# Antibody Fv variants against a phosphoenolpyruvate synthase regulatory protein

The target is the phosphoenolpyruvate synthase regulatory protein of Lactococcus.

Target sequence: MIISVFSYLRSASHQRTLNQTYFNRVAAIEFAVRYDDGKDPRGFKDADLVLLGISRTSKTPLSMYLANHNLKVANLPLLPEIPVPKEIYDVPKNKLIGLTTTISKLTDIRNNRLQALGLPEGSNYASIARIQGEINYANTIFEVLECPVINVDNRSIEEIAMLIQKKIRSSSSASFFSIPDIQMEVCLIT

Starting Fv, numbered sequentially along each chain: VH: EVQLQQSGPGLVKPSQTLSLTCAISGDSITNSNASWNWIRQSPSRGLEWLGRTFALYPRFNDYAVSVKSRITINPDTSKNQFSLQLNSVTPEDTAVYYCARLRREIIDGFRAVRMDVWGQGTMVTVSS VL: QAVVTQPASVSGSPGQSITISCTGTSSNIGRGNSVSWYQQHPGKAPKLIIYEVSLRASGISYRFSGSKSGNTASLTISGLQAEDEANYYCSSRSGGYSFGGGTKVTVL

Modelled complex:
Amino acid sequence: MIISVFSYLRSASHQRTLNQTYFNRVAAIEFAVRYDDGKDPRGFKDADLVLLGISRTSKTPLSMYLANHNLKVANLPLLPEIPVPKEIYDVPKNKLIGLTTTISKLTDIRNNRLQALGLPEGSNYASIARIQGEINYANTIFEVLECPVINVDNRSIEEIAMLIQKKIRSSSSASFFSIPDIQMEVCLIT
Amino acid sequence: EVQLQQSGPGLVKPSQTLSLTCAISGDSITNSNASWNWIRQSPSRGLEWLGRTFALYPRFNDYAVSVKSRITINPDTSKNQFSLQLNSVTPEDTAVYYCARLRREIIDGFRAVRMDVWGQGTMVTVSS
Amino acid sequence: QAVVTQPASVSGSPGQSITISCTGTSSNIGRGNSVSWYQQHPGKAPKLIIYEVSLRASGISYRFSGSKSGNTASLTISGLQAEDEANYYCSSRSGGYSFGGGTKVTVL
């Protein structure tokens, strides 16, 4: 009887812990969906992390990956035509991550592809110039905000998430990467 | 090699405007991985950052609180140079003025910044 | 309006190692703040030696090294030489640039 009571109490505590982890993950995923695409900047203050960048920086897939690790992540797309919401300036710098890319390699590949197909070299040049302008704008915003910046070129979502972990650790915030589940998962992956 | 060459008067009367220019060679002022800065140095204040310009987006120019009401930094992309204007100067503005490039790069996925290139310095005295 | 503090002077004999401290707070040094070190000889502009706490600038001897522990960044000069006699400034980035008051290094 005593052994059965202890077994029951241990089982109930374990199931409560599992249920809480599940609800936290669902809440993080719901947060990431709700505050994707910068539609409601009021959510920035409640986020564990805010991702900033142009559309070619994998913000949404990355936010979903991080949400599955119980982080509330909001996204802010950067476009020269859309003013940066004032709420972003009140977010602590250790909660901001800028995502950037380089385009020089894509420009060369695109021009070579157009030549190989016999198309005019300038047929997609305006879109390449636009993307470079968006990158230049985003880089300026990152310097204004003084936030960490990660280049996403040739990296998987998992690799980018690990780089985010390193940035958060080097800023001395233990809250993002000291939780046991993240540390155990990083060990198993590597 | 990137070089910054300063020019401007070394003597300014109180209440007038201090005006200096920094010419850039070996880099473009529109380099999106750079910002263009003014720093001054005096015995009483030491080294003091004054502000910076982002040449493609000057609306994001950033100034030290101590001079924010009196300072303007203007890029000139056609001449590949930028200027400092400091209004209503007093003898406390006497200093050696430097321009400098702050450069950003990504090293192993981490942002790194360095103020790696400095102008030669311009001694500016504010005196009647 | 962050302030970082350096000793006014440090001295050493040729061949010795010296260390210059740059002490601030958790908000301007202790977190992942960018810390730089500059060397300035009389009449010259500051020259970048170390950036991002520990990275040597281009052309800087490996005798110069940087580190950080808690709220204190350190510049170490090993194998001290006569040309190392200069003023040394740390800087931190926290909403702008803050410079230390400088440390005069004397080679005995």

All structures and outcomes here are computed predictions, not assay measurements.

## Heavy R52H

If heavy R52H is introduced into the starting design, the prediction is impaired binding. The arginine lightly touches target E143, V144 and E146, whereas histidine makes no stable contact. The pose shifts, and heavy R104 loses its hydrogen bond to target N139. A long, positive side chain probably suits this acidic patch better. The starting design remains the current lead.

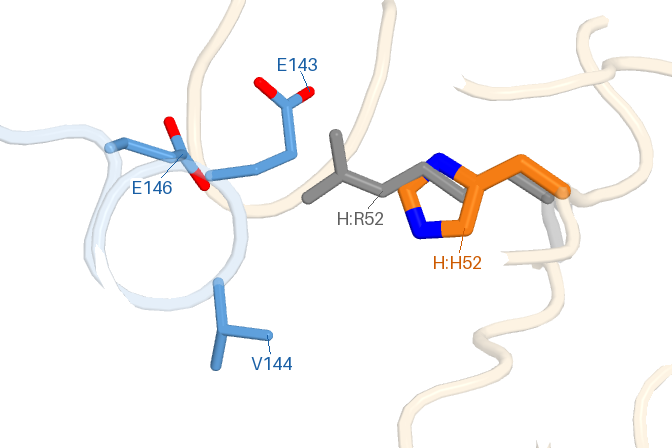
Heavy R52H beside target E143, V144 and E146, with the old side chain gray, the new one orange and target residues blue. Throughout, dashed lines are the polar contacts of just the one model drawn; the description keeps to bonds found in a majority of the models.

## Heavy F54Y + Y57I

The model says heavy F54Y + Y57I greatly weakens the interface. In the current lead, both CDR-H2 rings lie against a target helix: heavy F54 on target T140, E143 and V144, and heavy Y57 on target Y137 and T140, with a hydrogen bond to the target G133 backbone. The variant cannot be placed reliably, and neither mutation can be blamed alone.

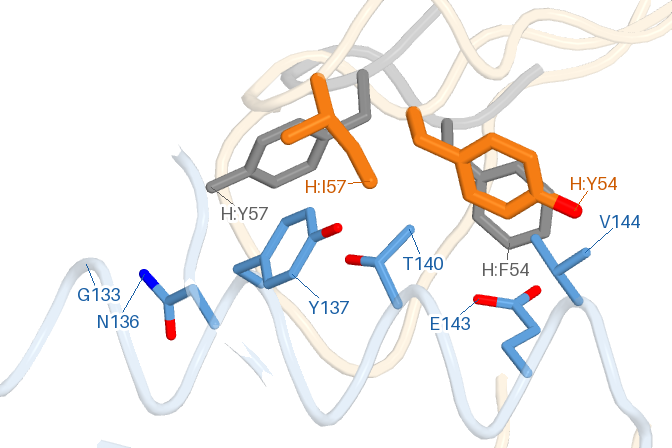
Heavy F54Y + Y57I with target G133, Y137, T140, E143 and V144.

## Light R93N

With light R93N in place, the binder is predicted to fall far below the current lead. This CDR-L3 arginine rests against target E146 and forms a salt bridge with it. Asparagine is shorter and neutral, so lost charge pairing is a plausible cause, although the variant's pose is too uncertain to inspect.

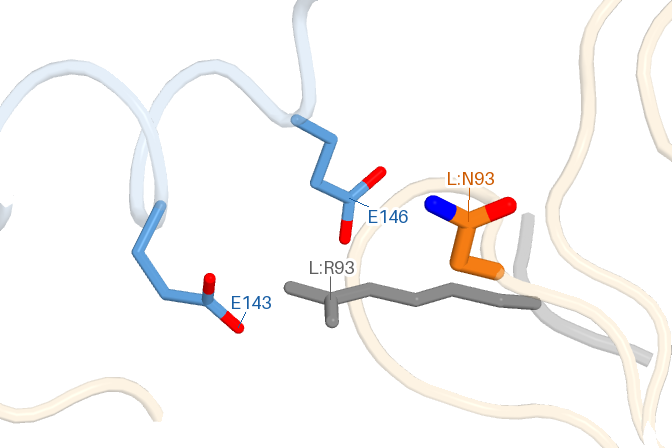
Light R93N with target E143 and E146.

## Heavy N33K + F54L + R59K + F60W

In this model, heavy N33K + F54L + R59K + F60W appears to leave the binder much worse at binding, with no dependable pose. Heavy N33 and R59 only graze the target in the current lead, while heavy F54 covers the helix and heavy F60 lies on target Y137, I141 and V144. Replacing one ring and enlarging the other may spoil their fit, but the effects are not separated.

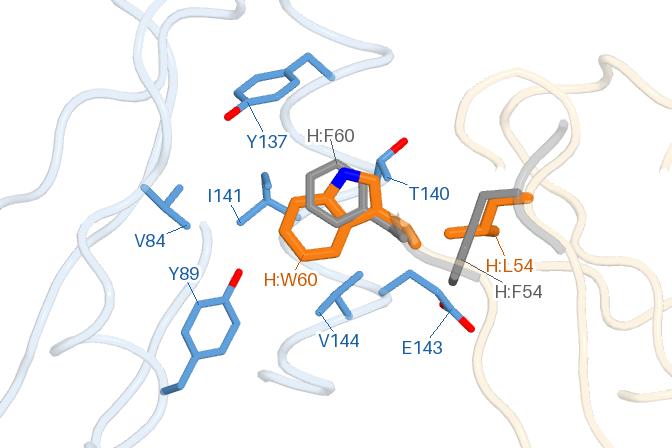
Heavy F54L + F60W with target Y137, T140, I141, E143 and V144.

## Heavy F54D

Predicted affinity following heavy F54D turns out lower. Packing against target T140, E143 and V144 dwindles to marginal contact with the first two, and heavy R104 and I106 also lose contacts. Aspartate probably offers too little nonpolar surface while bringing a like charge near target E143.

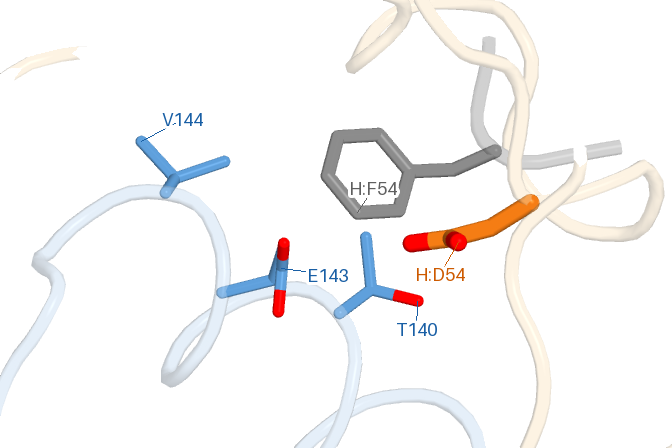
Heavy F54D with target T140, E143 and V144.

## Heavy R104F + light G96K

If heavy R104F + light G96K is introduced, binding is predicted to improve. In CDR-H3, phenylalanine keeps the packing against target N139 and E143 but gives up arginine's hydrogen bond and salt bridge to them. Heavy R111 gains packing against target F142 and a hydrogen bond to the target C147 backbone. Light position 96 has no stable contact before or after.

Packing may matter more than charge at heavy 104, though the added lysine could also contribute indirectly. Both mutations enter the current lead.

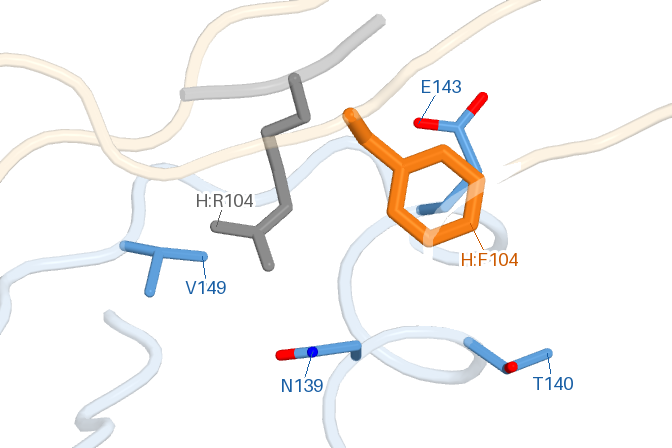
Heavy R104F with target N139, T140, E143 and V149.

## Heavy S32R + R52T

According to the model, heavy S32R + R52T severely weakens the interface. In the current lead, heavy S32 of CDR-H1 hydrogen-bonds to target N136, and heavy R52 now forms a salt bridge with target E143. Arginine may crowd the first site, and threonine cannot supply the charge at the second. Without a reliable pose, these remain possible explanations.

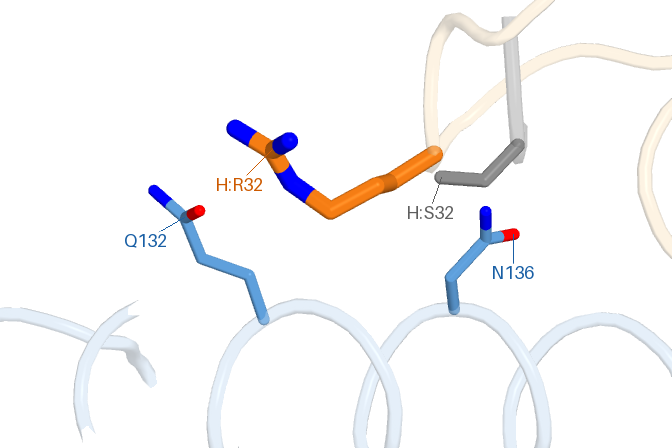
Heavy S32R with target Q132 and N136.

## Heavy F60Y

With heavy F60Y in place, the binder is predicted to outperform the current lead. The ring retains target I141 and V144, adds packing against target V84 and Y137, and hydrogen-bonds to target Y137 and the V84 backbone. Neighboring heavy R59 also picks up target P83. The hydroxyl seems to find polar partners at the edge of a hydrophobic patch without sacrificing the ring's fit. This mutation is carried forward.

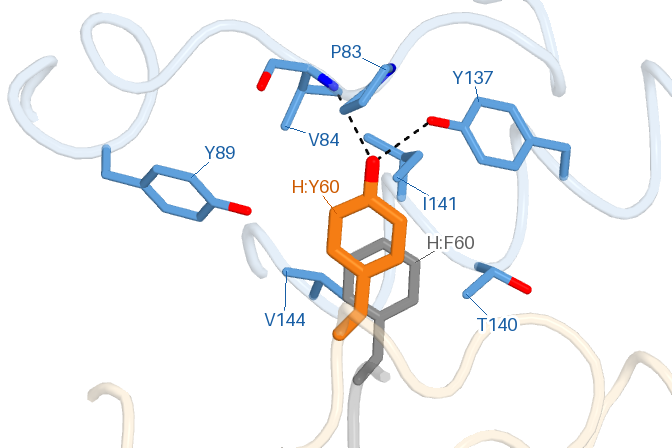
Heavy F60Y with target P83, V84, Y137, I141 and V144.

## Heavy Y60W + V113L + light G32S + Y97L

In this model, heavy Y60W + V113L + light G32S + Y97L appears to make binding far worse. Tryptophan keeps target V84, I141 and V144 and reaches target Y89, but loses both of tyrosine's hydrogen bonds and its packing against target Y137. The other mutated sites have little or no contact in either form. Heavy Y60W is thus the likeliest cause, although changes within the Fv cannot be excluded.

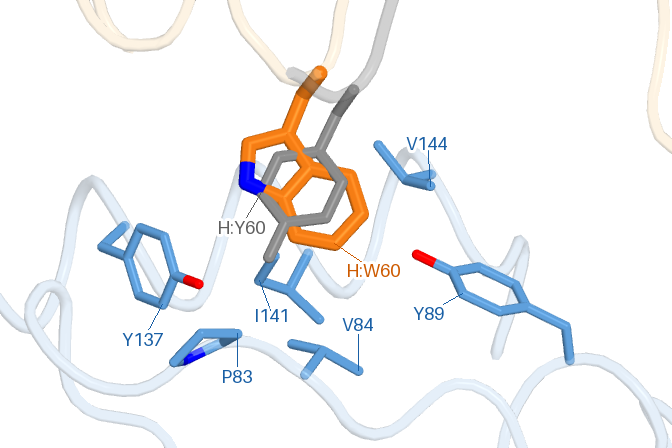
Heavy Y60W with target V84, Y89, Y137, I141 and V144.

## Light G30Y

Computed affinity following light G30Y is essentially unchanged. Neither residue at this CDR-L1 position holds a target contact, so the ring apparently adds nothing useful. The pose shifts, and light R93 loses a hydrogen bond to the target E143 backbone at no evident cost. The mutation is not retained.

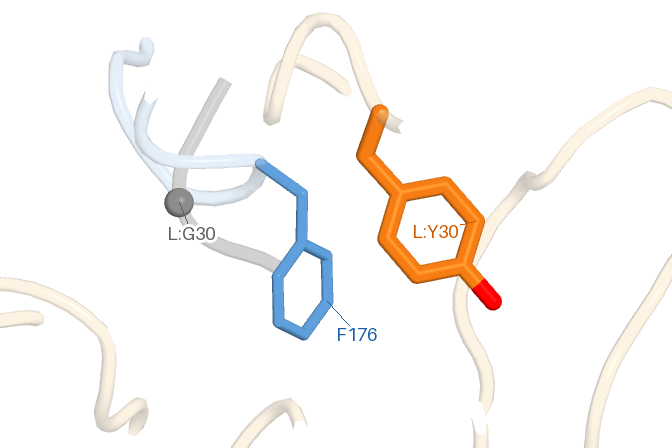
Light G30Y with target F176, the old binder overlaid on the new pose.

## Heavy F54I + Y57L + I106M + light G95N

If heavy F54I + Y57L + I106M + light G95N is introduced, a large impairment is predicted. Heavy I54 keeps target T140 but loses E143 and V144, and light N95 lacks glycine's backbone hydrogen bond to target E146. In the shifted pose, heavy Y60 loses its hydrogen bond to target Y137. Heavy L57 and M106 preserve the earlier packing and add target I141 and T100, respectively, which apparently does not compensate.

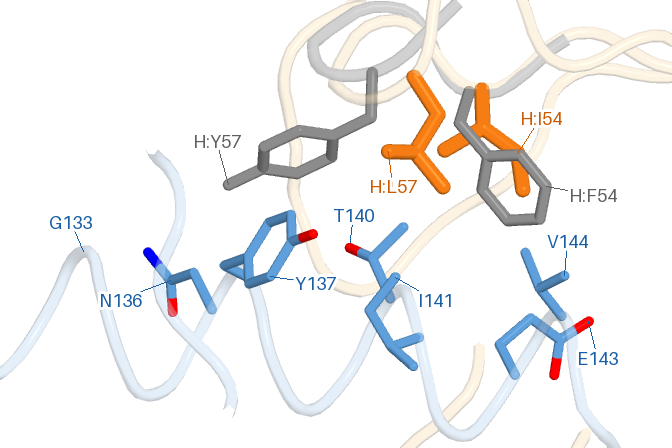
Heavy F54I + Y57L with target Y137, T140, I141, E143 and V144.

## Light R93Y

The model says light R93Y sharply weakens the interface, leaving no trustworthy pose. In the current lead, the arginine forms salt bridges with target E143 and E146. A large aromatic residue now fails as the smaller asparagine does, suggesting that this site needs positive charge rather than bulk alone.

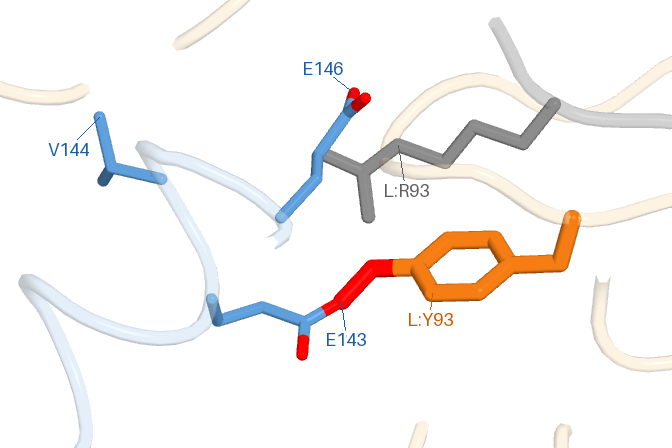
Light R93Y with target E143, V144 and E146.

## Light R31Y + G32Y

With light R31Y + G32Y in place, the binder roughly matches the current lead in predicted binding. Light Y31 keeps target S171, adds target N94, P148 and K167, and hydrogen-bonds to the last through its own backbone. Light Y32 lies against target E146 and bonds to its backbone, where glycine has no stable contact. The pose shifts and heavy R111 loses packing against target E146, but the contacts do not clearly explain the lack of gain. The variant is set aside.

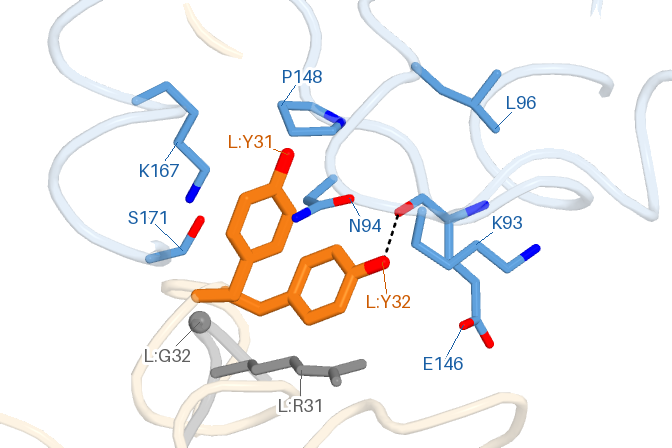
Light R31Y + G32Y with target N94, E146, P148, K167 and S171.

## Heavy S35T + L102A + A112V + light R31Y

In this model, heavy S35T + L102A + A112V + light R31Y appears to leave the binder better at binding. Light position 31 exchanges target S171 for the hydrophobic I168, while none of the new heavy residues makes a stable target contact. As the pose shifts, heavy R52 and Y57 gain hydrogen bonds to the backbones of target E143 and G133, respectively, and heavy Y60 releases target V84.

The heavy mutations may act by adjusting loop shape, but no single mutation can be credited. All four enter the current lead.

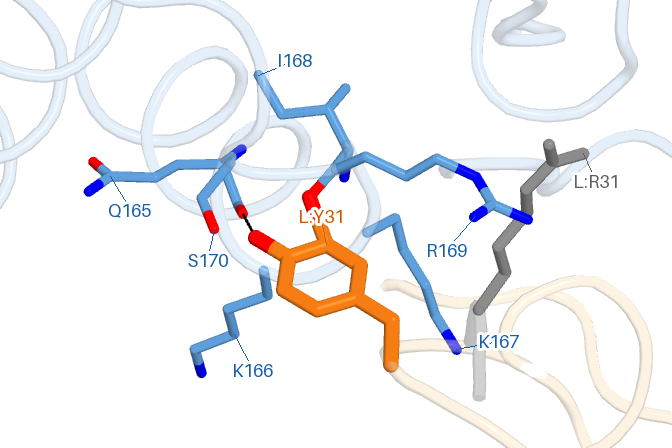
Light R31Y with target K167, I168 and S170, the old binder overlaid on the new pose.

## Heavy F104K + light G32Y

Predicted affinity following heavy F104K + light G32Y turns out lower. Lysine still lies against target E143. Light position 32 trades its backbone hydrogen bond to target K167 for a bond to the target E146 backbone, while light Y31 takes over bonding to target K167. Heavy S32 loses packing against target N136. The result fits a preference for a ring over a flexible cation at heavy 104, though that position never changes alone.

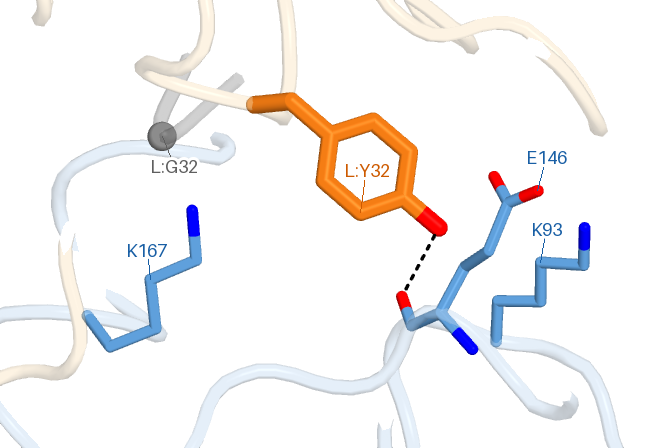
Light G32Y with target K93, E146 and K167, the old binder overlaid on the new pose.

## Heavy D108M + R111L + light G95R + K96N

If heavy D108M + R111L + light G95R + K96N is introduced, binding is expected to suffer greatly. Heavy L111 keeps the packing and backbone pairing with target V149 but loses target N139. Light R95 preserves its backbone hydrogen bond to target E146, whereas light N96 loses the one lysine makes. Heavy 108 stays peripheral, and the pose shifts. Removing long, positive side chains at heavy 111 and light 96 may be responsible, though neither is tested alone.

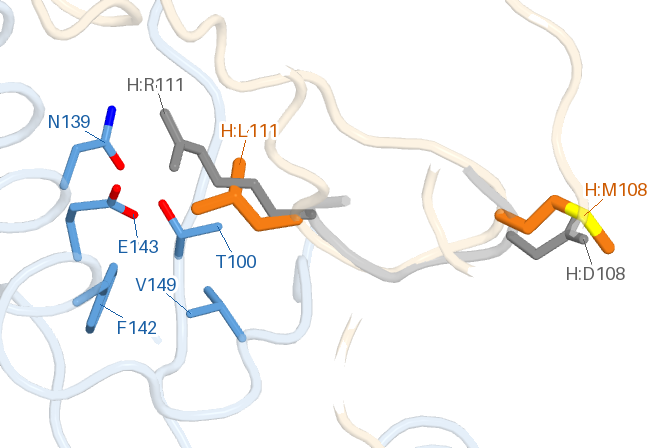
Heavy D108M + R111L with target N139, F142, E143 and V149.

## Heavy I106A + light G32P

The model says heavy I106A + light G32P weakens the interface. Alanine loses isoleucine's packing against target N151 and only brushes target N139. Proline touches target S171 but forfeits glycine's backbone hydrogen bond to target K167, perhaps by constraining the loop. The shifted pose gains a salt bridge between heavy D108 and target R155 but loses some CDR-H2 contacts with the helix. The current lead stands.

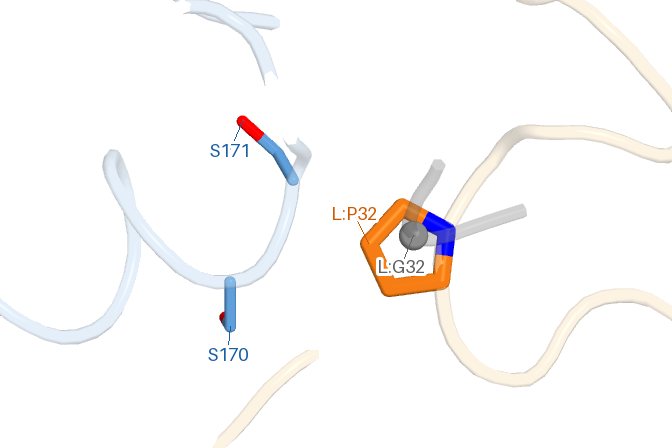
Light G32P with target S170 and S171, the old binder overlaid on the new pose.

## Heavy S35T + F60Y + L102A + R104F + A112V + light R31Y + G96K

The best design overall combines these mutations. It has a confidently modelled interface and is predicted to bind far better than the starting Fv.

Final sequence: VH: EVQLQQSGPGLVKPSQTLSLTCAISGDSITNSNATWNWIRQSPSRGLEWLGRTFALYPRYNDYAVSVKSRITINPDTSKNQFSLQLNSVTPEDTAVYYCARARFEIIDGFRVVRMDVWGQGTMVTVSS VL: QAVVTQPASVSGSPGQSITISCTGTSSNIGYGNSVSWYQQHPGKAPKLIIYEVSLRASGISYRFSGSKSGNTASLTISGLQAEDEANYYCSSRSGKYSFGGGTKVTVL

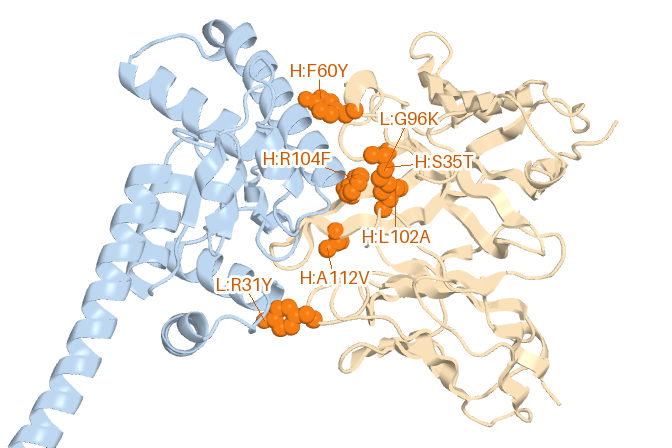
The final complex, with the target pale blue, the binder pale orange and side chains that differ from the start as orange spheres.

The predictions favor aromatic cover for the target's helical surface from G133 to V144, supplied by heavy F54, Y57, Y60 and probably F104. Single mutations support phenylalanine over aspartate at heavy 54, and tyrosine, which both packs and hydrogen-bonds, over phenylalanine at heavy 60. Beside target E143 and E146, they favor arginine at light 93 and heavy 52.

Around this core, the favored design keeps the small, polar heavy S32 against target N136 and the hydrophobic heavy I106 against target N151. Heavy G109 and R111 pair backbone to backbone with the target strand at N151 and V149, and heavy F110, never varied, covers target I150, L163, K166 and K167. The backbones of light G95 and K96 engage target E146, and that of light G32 engages target K167.

The predictions argue against removing the charge at light 93 or heavy 52, or placing an acid at heavy 54. On the weaker evidence of combined mutations, they also disfavor aliphatic residues at heavy 54 and 57, tryptophan at heavy 60 and leucine at heavy 111. Extra aromatic bulk in CDR-L1 does not reliably improve predicted binding, even when it adds contacts.